# Side-chain swaps in an antibody against a helix-hairpin-helix protein

The target is a helix-hairpin-helix domain-containing protein from Phenylobacterium: MVDLNSASLDELQTLPGVDLRTAYDLLLWRPYLTWDEVGFVPGFDGPRVTELQSAGAAVGLPREPSWLVAERREA

The starting binder is an antibody Fv with a heavy and a light chain: VH: QVQLVQSGAEVKKPGASVKVSCKAFGYSFLYLYIHWVRQAPGQGLEWVGWIYTSSGNTNYAQKFQGRVTMTRDTSISTAYMELSRLRSDDTAVYYCARSYSSLQVPIIWGQGTMVTVSS VL: DIQMTQSPSSVSASVGDRVTIACRASESVDDDLNWYQQRPGKAPQLLIYAASMLASGVPSRFSGSGSGTDFTLTINSLQPEDFATYYCQQNYETPFTFGGGTKLEIK

Numbering runs sequentially along each chain. Antibody residues are marked heavy or light, and all others belong to the target.

The site includes a helical stretch bearing Tyr24, Leu28 and Trp29, followed by a loop with Arg30, Pro31 and Leu33. Helical Glu37 and Phe40 extend it, as does a later segment carrying Glu64, Pro65 and Trp67. Each round is compared with the parent sequence, meaning the best design so far. All structures and binding effects here are computed, and none has been measured.

1. Would the heavy Y52Q/light D32W variant be predicted to lose grip on the target? Yes, its grip would loosen. In the parent sequence, heavy Tyr52 hydrogen-bonds to Glu64 and rests against Glu64 and Pro65, while light Asp32 forms a salt bridge with Arg72. The swaps remove an aromatic ring and a negative charge, and either could matter. The variant cannot be placed reliably on the target, so its contacts are unknown.

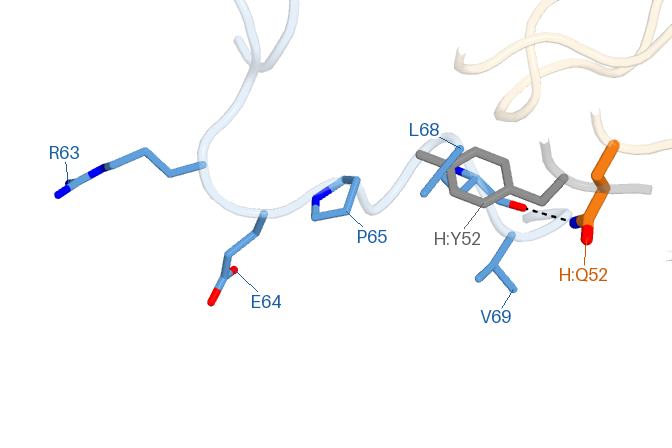
Heavy Y52Q near target Arg63, Glu64, Pro65, Leu68 and Val69, with the old side chain gray, the new one orange and target residues blue. Only one of the repeated predictions is pictured each time, with dashes for its possible hydrogen bonds; the description keeps to bonds found in a majority of the models.

2. With light A55K, would you expect a stronger or weaker binder? Neither, as predicted binding is comparable to before. Light Ala55 only grazes Arg21, whereas the longer lysine lies against Leu28. Heavy Leu103 also meets Leu28, but heavy Tyr52 loses its packing with Glu64. The exchange brings no clear benefit, and the parent sequence stays.

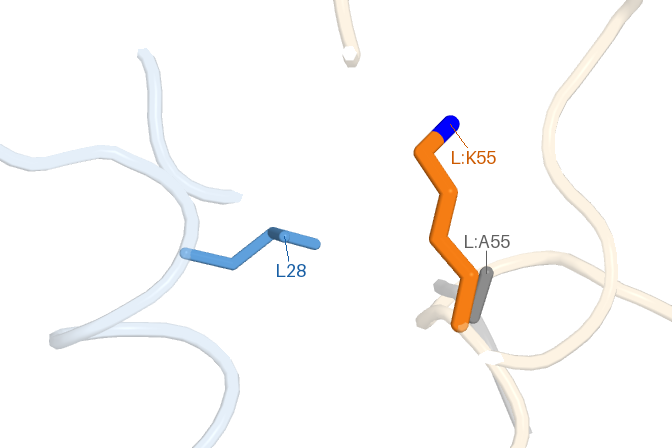
Light A55K beside target Leu28.

3. What is the expected affinity change for heavy S28M? A decrease. Heavy Ser28, in CDR-H1, touches Leu33 and hydrogen-bonds to Glu37 through both its backbone and its side chain. Methionine is bulkier and has no hydroxyl, so it probably suits this polar contact poorly, though the variant yields no trustworthy structure to confirm that.

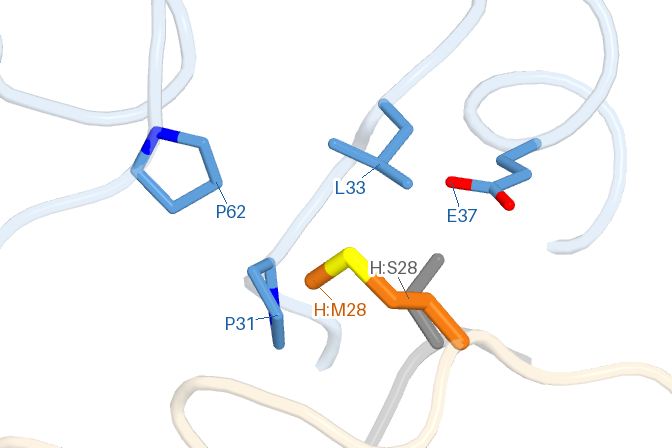
Heavy S28M with target Pro31, Leu33, Glu37 and Pro62.

4. If heavy V105T/light M53I were made, would predicted binding suffer? No, it would hold steady. Light Ile53 covers Arg21 and Tyr24 as the methionine does, suggesting that either hydrophobic side chain will serve. Heavy Thr105 sits more snugly against Leu28 than the valine, and heavy Leu103 joins it, without a clear payoff. Neither swap is kept.

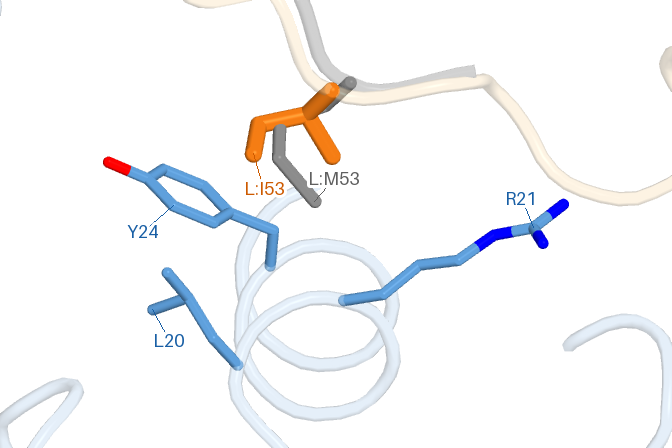
Light M53I with target Leu20, Arg21 and Tyr24.

5. Does heavy R98W/L103D cost us anything in predicted binding? Yes, a great deal. Heavy Arg98, in CDR-H3, hydrogen-bonds to the backbone of Trp29 and Arg30, an arrangement tryptophan is unlikely to reproduce. Heavy Leu103 only brushes Arg72, but aspartate puts a charge in place of a hydrocarbon group. With two swaps and no dependable model of the complex, the blame cannot be divided.

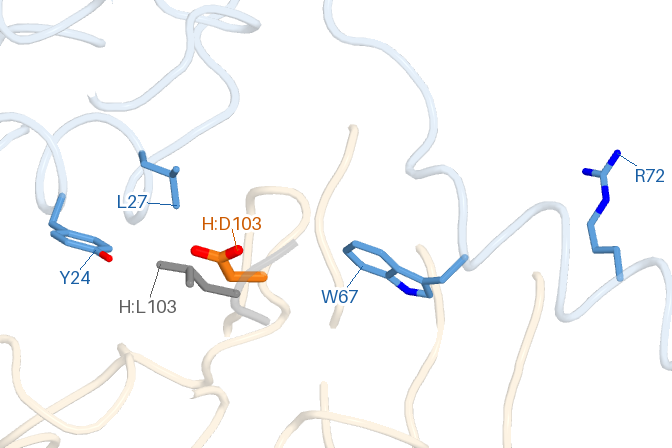
Heavy L103D with target Tyr24, Leu27, Trp67 and Arg72.

6. Would the heavy S101G/light Y92I variant lose grip on the target? No, its modelled grip stays about the same. Heavy Ser101 has no consistent partner, and the glycine merely skims Pro65. Light Tyr92 makes a backbone hydrogen bond to Arg72, which gives way to glancing contacts between the isoleucine and Arg72 and Arg73. That bond appears dispensable here, and the parent sequence is unchanged.

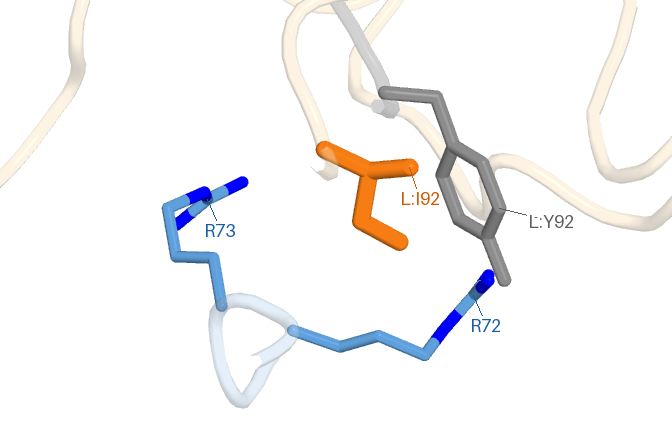
Light Y92I near target Arg72 and Arg73.

7. Would you call heavy I107H/light A55K a stronger or weaker binder? Stronger, by prediction. Heavy His107 keeps the isoleucine's contacts with Leu28 and Trp29 and adds a hydrogen bond to the Leu28 backbone. Light Lys55 and heavy Leu103 settle against Leu28, and light Tyr49 gains a bond to the Tyr24 backbone. Since light A55K alone makes little difference in round 2, the histidine probably drives the gain, perhaps with help from the lysine. Both swaps enter the parent sequence.

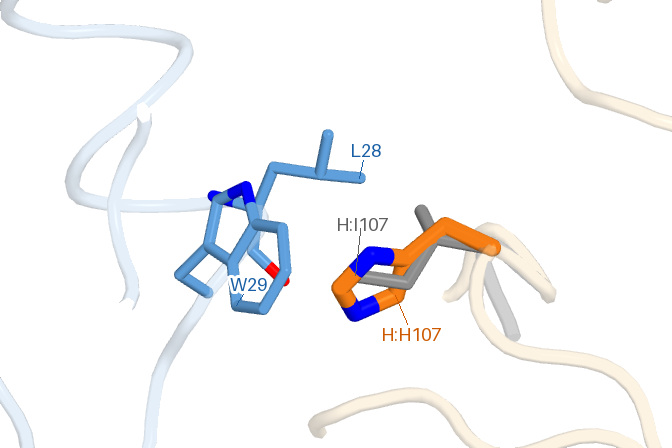
Heavy I107H beside target Leu28 and Trp29.

8. What affinity change is expected for light N91S? An increase. Light Asn91, in CDR-L3, makes no lasting contact with the target, and the smaller serine scarcely reaches Arg73. Elsewhere, light Ser56 loses a hydrogen bond to Asp25. These contacts do not explain the improvement, but the swap is carried forward.

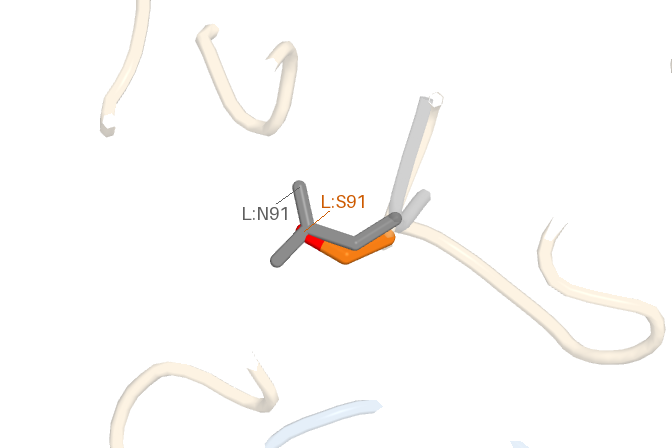
Light N91S, with no target residue close enough to be drawn.

9. If heavy H107V were made, would binding suffer? Yes, predicted binding would suffer badly. Valine still touches Leu28 and Trp29, but its side chain cannot make the histidine's hydrogen bond to the Leu28 backbone. Together with round 7, this suggests that a flat, polar ring fits here better than a branched hydrocarbon, whether through bonding, shape or both.

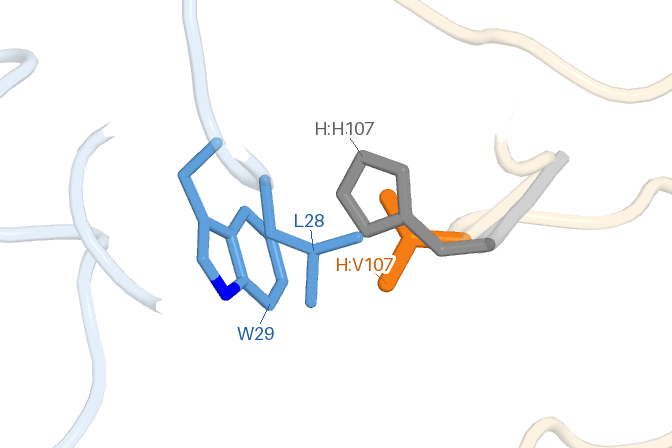
Heavy H107V beside target Leu28 and Trp29.

10. Does heavy Y100M/S102M cost us anything? Yes, much of the predicted binding is lost. Heavy Tyr100 lies across Arg30, Pro31 and Pro62, while its replacement retains only Arg30. Heavy Ser102 has a backbone hydrogen bond to Arg73, and methionine there leans on Arg63 instead. New contacts elsewhere, including a salt bridge from light Asp31 to Arg73, evidently fail to compensate. Either swap could be responsible.

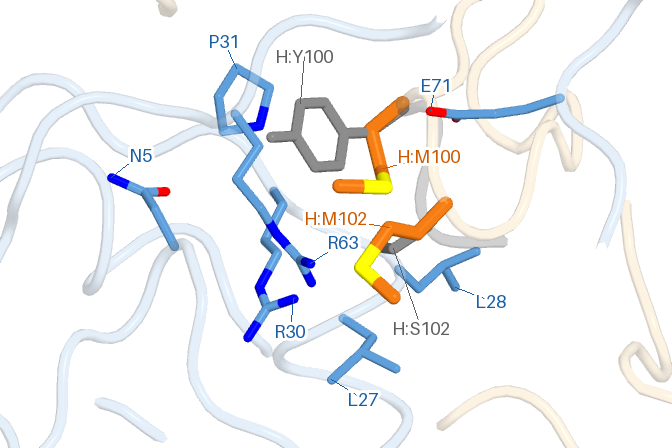
Heavy Y100M/S102M with target Asn5, Leu27, Leu28, Arg30, Pro31, Arg63 and Glu71.

11. If the heavy Y100R variant were made, would it lose grip? Yes, its computed grip would loosen sharply. The arginine stays against Arg30 but gives up the tyrosine's contacts with Pro31 and Pro62. It also brings its positive charge close to that of Arg30, so repulsion is a likely contributor.

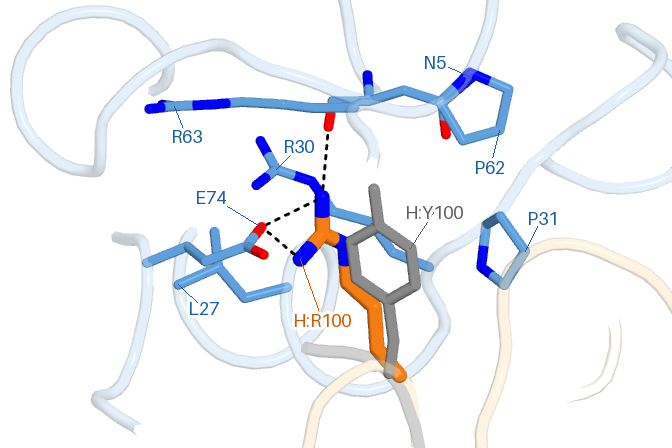
Heavy Y100R among target residues including Arg30, Pro31 and Pro62.

12. Would heavy Y52G/light Y49F make a stronger or weaker binder? Far weaker, the prediction says. Glycine gives up heavy Tyr52's hydrogen bond to Glu64 and its packing with Glu64, Pro65 and Trp67. In the framework, light Phe49 still rests on Tyr24 and Leu28, but loses the tyrosine's bonds to the Asp25 side chain and the backbone of Tyr24 and Asp25. Both losses look costly, though this round cannot separate them.

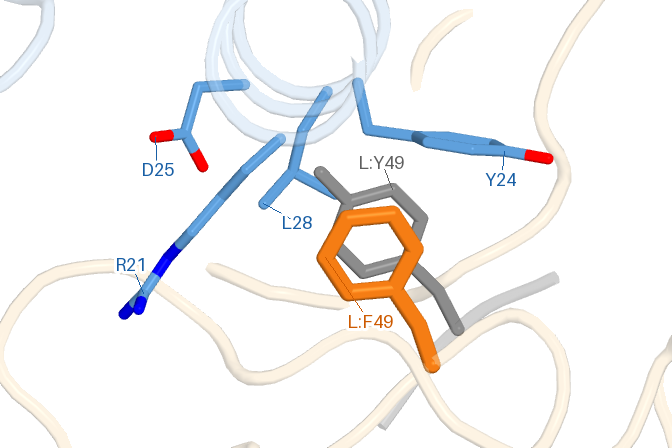
Light Y49F with target Arg21, Tyr24, Asp25 and Leu28.

13. What is the expected affinity change for heavy L32H/light Y92T? A decrease. Heavy His32 meets Pro31 as the leucine does, although with a more polar surface. Light Tyr92, which in this parent sequence both hydrogen-bonds to and lies against Arg72, becomes a threonine that only skims Ala70 and Arg73. The cause could be the lost arginine contact, a poorer match to the proline, or both.

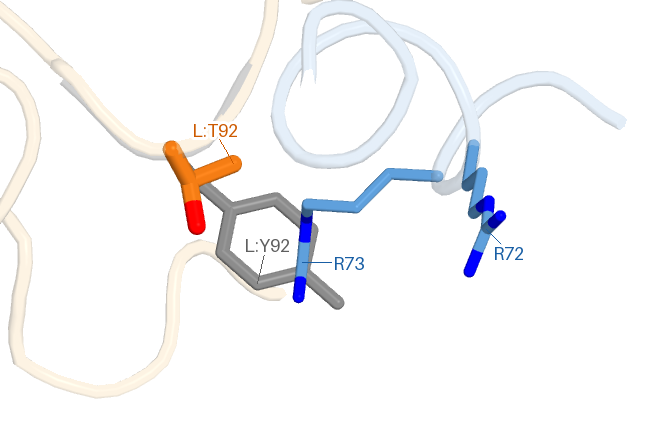
Light Y92T near target Arg72 and Arg73.

14. Would binding suffer if heavy Y52F were made? Yes, the predicted loss is large. This CDR-H2 swap removes just a hydroxyl, yet the hydrogen bond to Glu64 disappears along with the packing against Glu64 and Trp67, leaving only Pro65. Light Asp32 also loses a salt bridge to Arg73. The hydroxyl plausibly both bonds to the target and holds the ring in position.

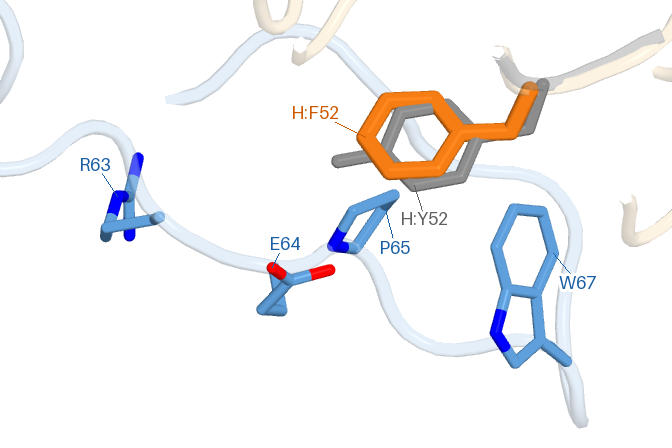
Heavy Y52F with target Arg63, Glu64, Pro65 and Trp67.

15. Does heavy Y52P cost anything in modelled binding? Yes, binding drops. Proline keeps only the tyrosine's contact with Trp67, and the antibody shifts on the target. Heavy Ser28 loses both bonds to Glu37, while heavy Tyr27 picks up Pro31 and a bond to the Trp29 backbone, and heavy Ser54 meets Trp67. Those new contacts may be why proline costs less than phenylalanine.

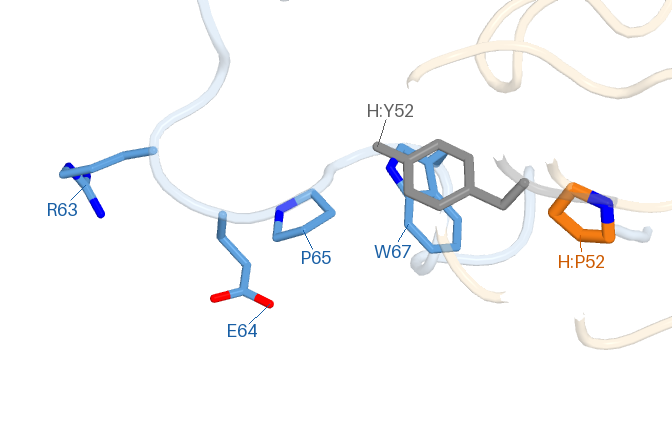
Heavy Y52P with target Arg63, Glu64, Pro65 and Trp67.

16. Would the heavy Y100G variant lose grip on the target? No, its predicted grip would tighten. The tyrosine's packing against Arg30, Pro31 and Pro62 gives way to faint contacts with Leu28, Arg30 and Pro31. Heavy Trp50 gains Trp67, but heavy Leu32 leaves Pro31 and heavy His107 loses its bond to Leu28, so that bond may not be the histidine's whole value. The contacts alone do not account for the gain. Glycine may let CDR-H3 adopt a better-fitting shape, and it joins the parent sequence.

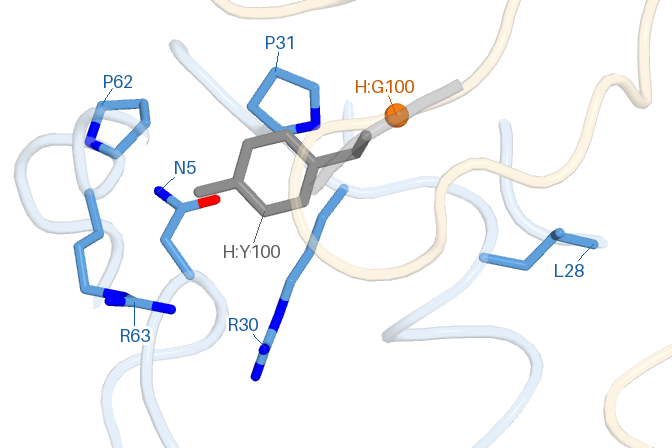
Heavy Y100G with target Asn5, Leu28, Arg30, Pro31, Pro62 and Arg63.

17. If heavy L30V/G100Q were made, would you expect a stronger or weaker binder? Weaker, as modelled. Heavy Leu30 sits against Leu33, which the shorter valine hardly reaches. Heavy Gln100 makes fuller contact than glycine, meeting Leu27, Leu28 and Arg30, while heavy His107 regains its bond and heavy Tyr52 its packing with Glu64. Lost hydrophobic contact or reduced loop freedom might outweigh these additions, but neither swap is tested alone.

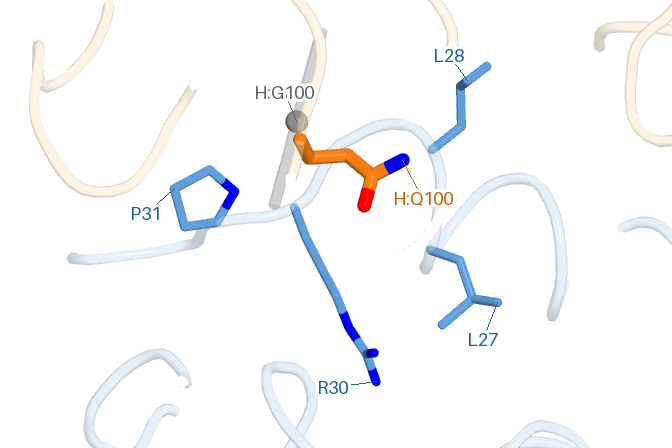
Heavy G100Q with target Leu27, Leu28, Arg30 and Pro31.

The best design overall comes from round 16 and carries heavy Y100G/I107H and light A55K/N91S. It is predicted to bind far better than the start, with a confidently modelled interface: VH: QVQLVQSGAEVKKPGASVKVSCKAFGYSFLYLYIHWVRQAPGQGLEWVGWIYTSSGNTNYAQKFQGRVTMTRDTSISTAYMELSRLRSDDTAVYYCARSGSSLQVPHIWGQGTMVTVSS VL: DIQMTQSPSSVSASVGDRVTIACRASESVDDDLNWYQQRPGKAPQLLIYAASMLKSGVPSRFSGSGSGTDFTLTINSLQPEDFATYYCQQSYETPFTFGGGTKLEIK

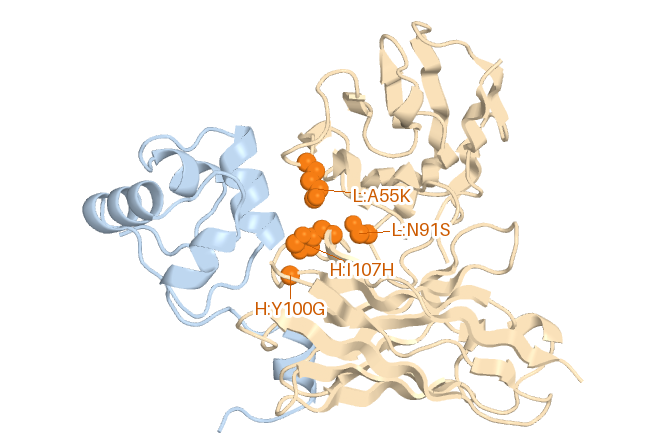
The whole final complex, with the target pale blue, the binder pale orange and side chains that differ from the start as orange spheres.

For this target, the predictions favor close packing around Tyr24, Leu28 and Trp29, supported by hydrogen bonds. Heavy Leu103, Val105, His107 and Ile108 cover this helical patch together with light Leu46 and Tyr49, the latter also bonding to Tyr24 and Asp25. At heavy 107, histidine is preferred to valine and apparently to isoleucine. Two polar contacts elsewhere look especially valuable: tyrosine at heavy 52 for Glu64, with its ring on Pro65 and Trp67, and serine at heavy 28 for Glu37.

Small residues are favored at heavy 100 and light 91, although neither makes much contact itself. With glycine at heavy 100, the neighbouring heavy Ser101 and Ser102 both hydrogen-bond to Arg30. Paired swaps argue, less firmly, for keeping heavy Leu30, Leu32 and Arg98 and light Tyr49, while light 53 and heavy 105 tolerate the conservative swaps tried.

The predictions discourage a positive charge at heavy 100 beside Arg30, a methionine at heavy 28, and removing the hydroxyl from heavy Tyr52. They also caution against judging a swap by added contacts alone, since a variant can touch the target in new places without any gain in predicted binding.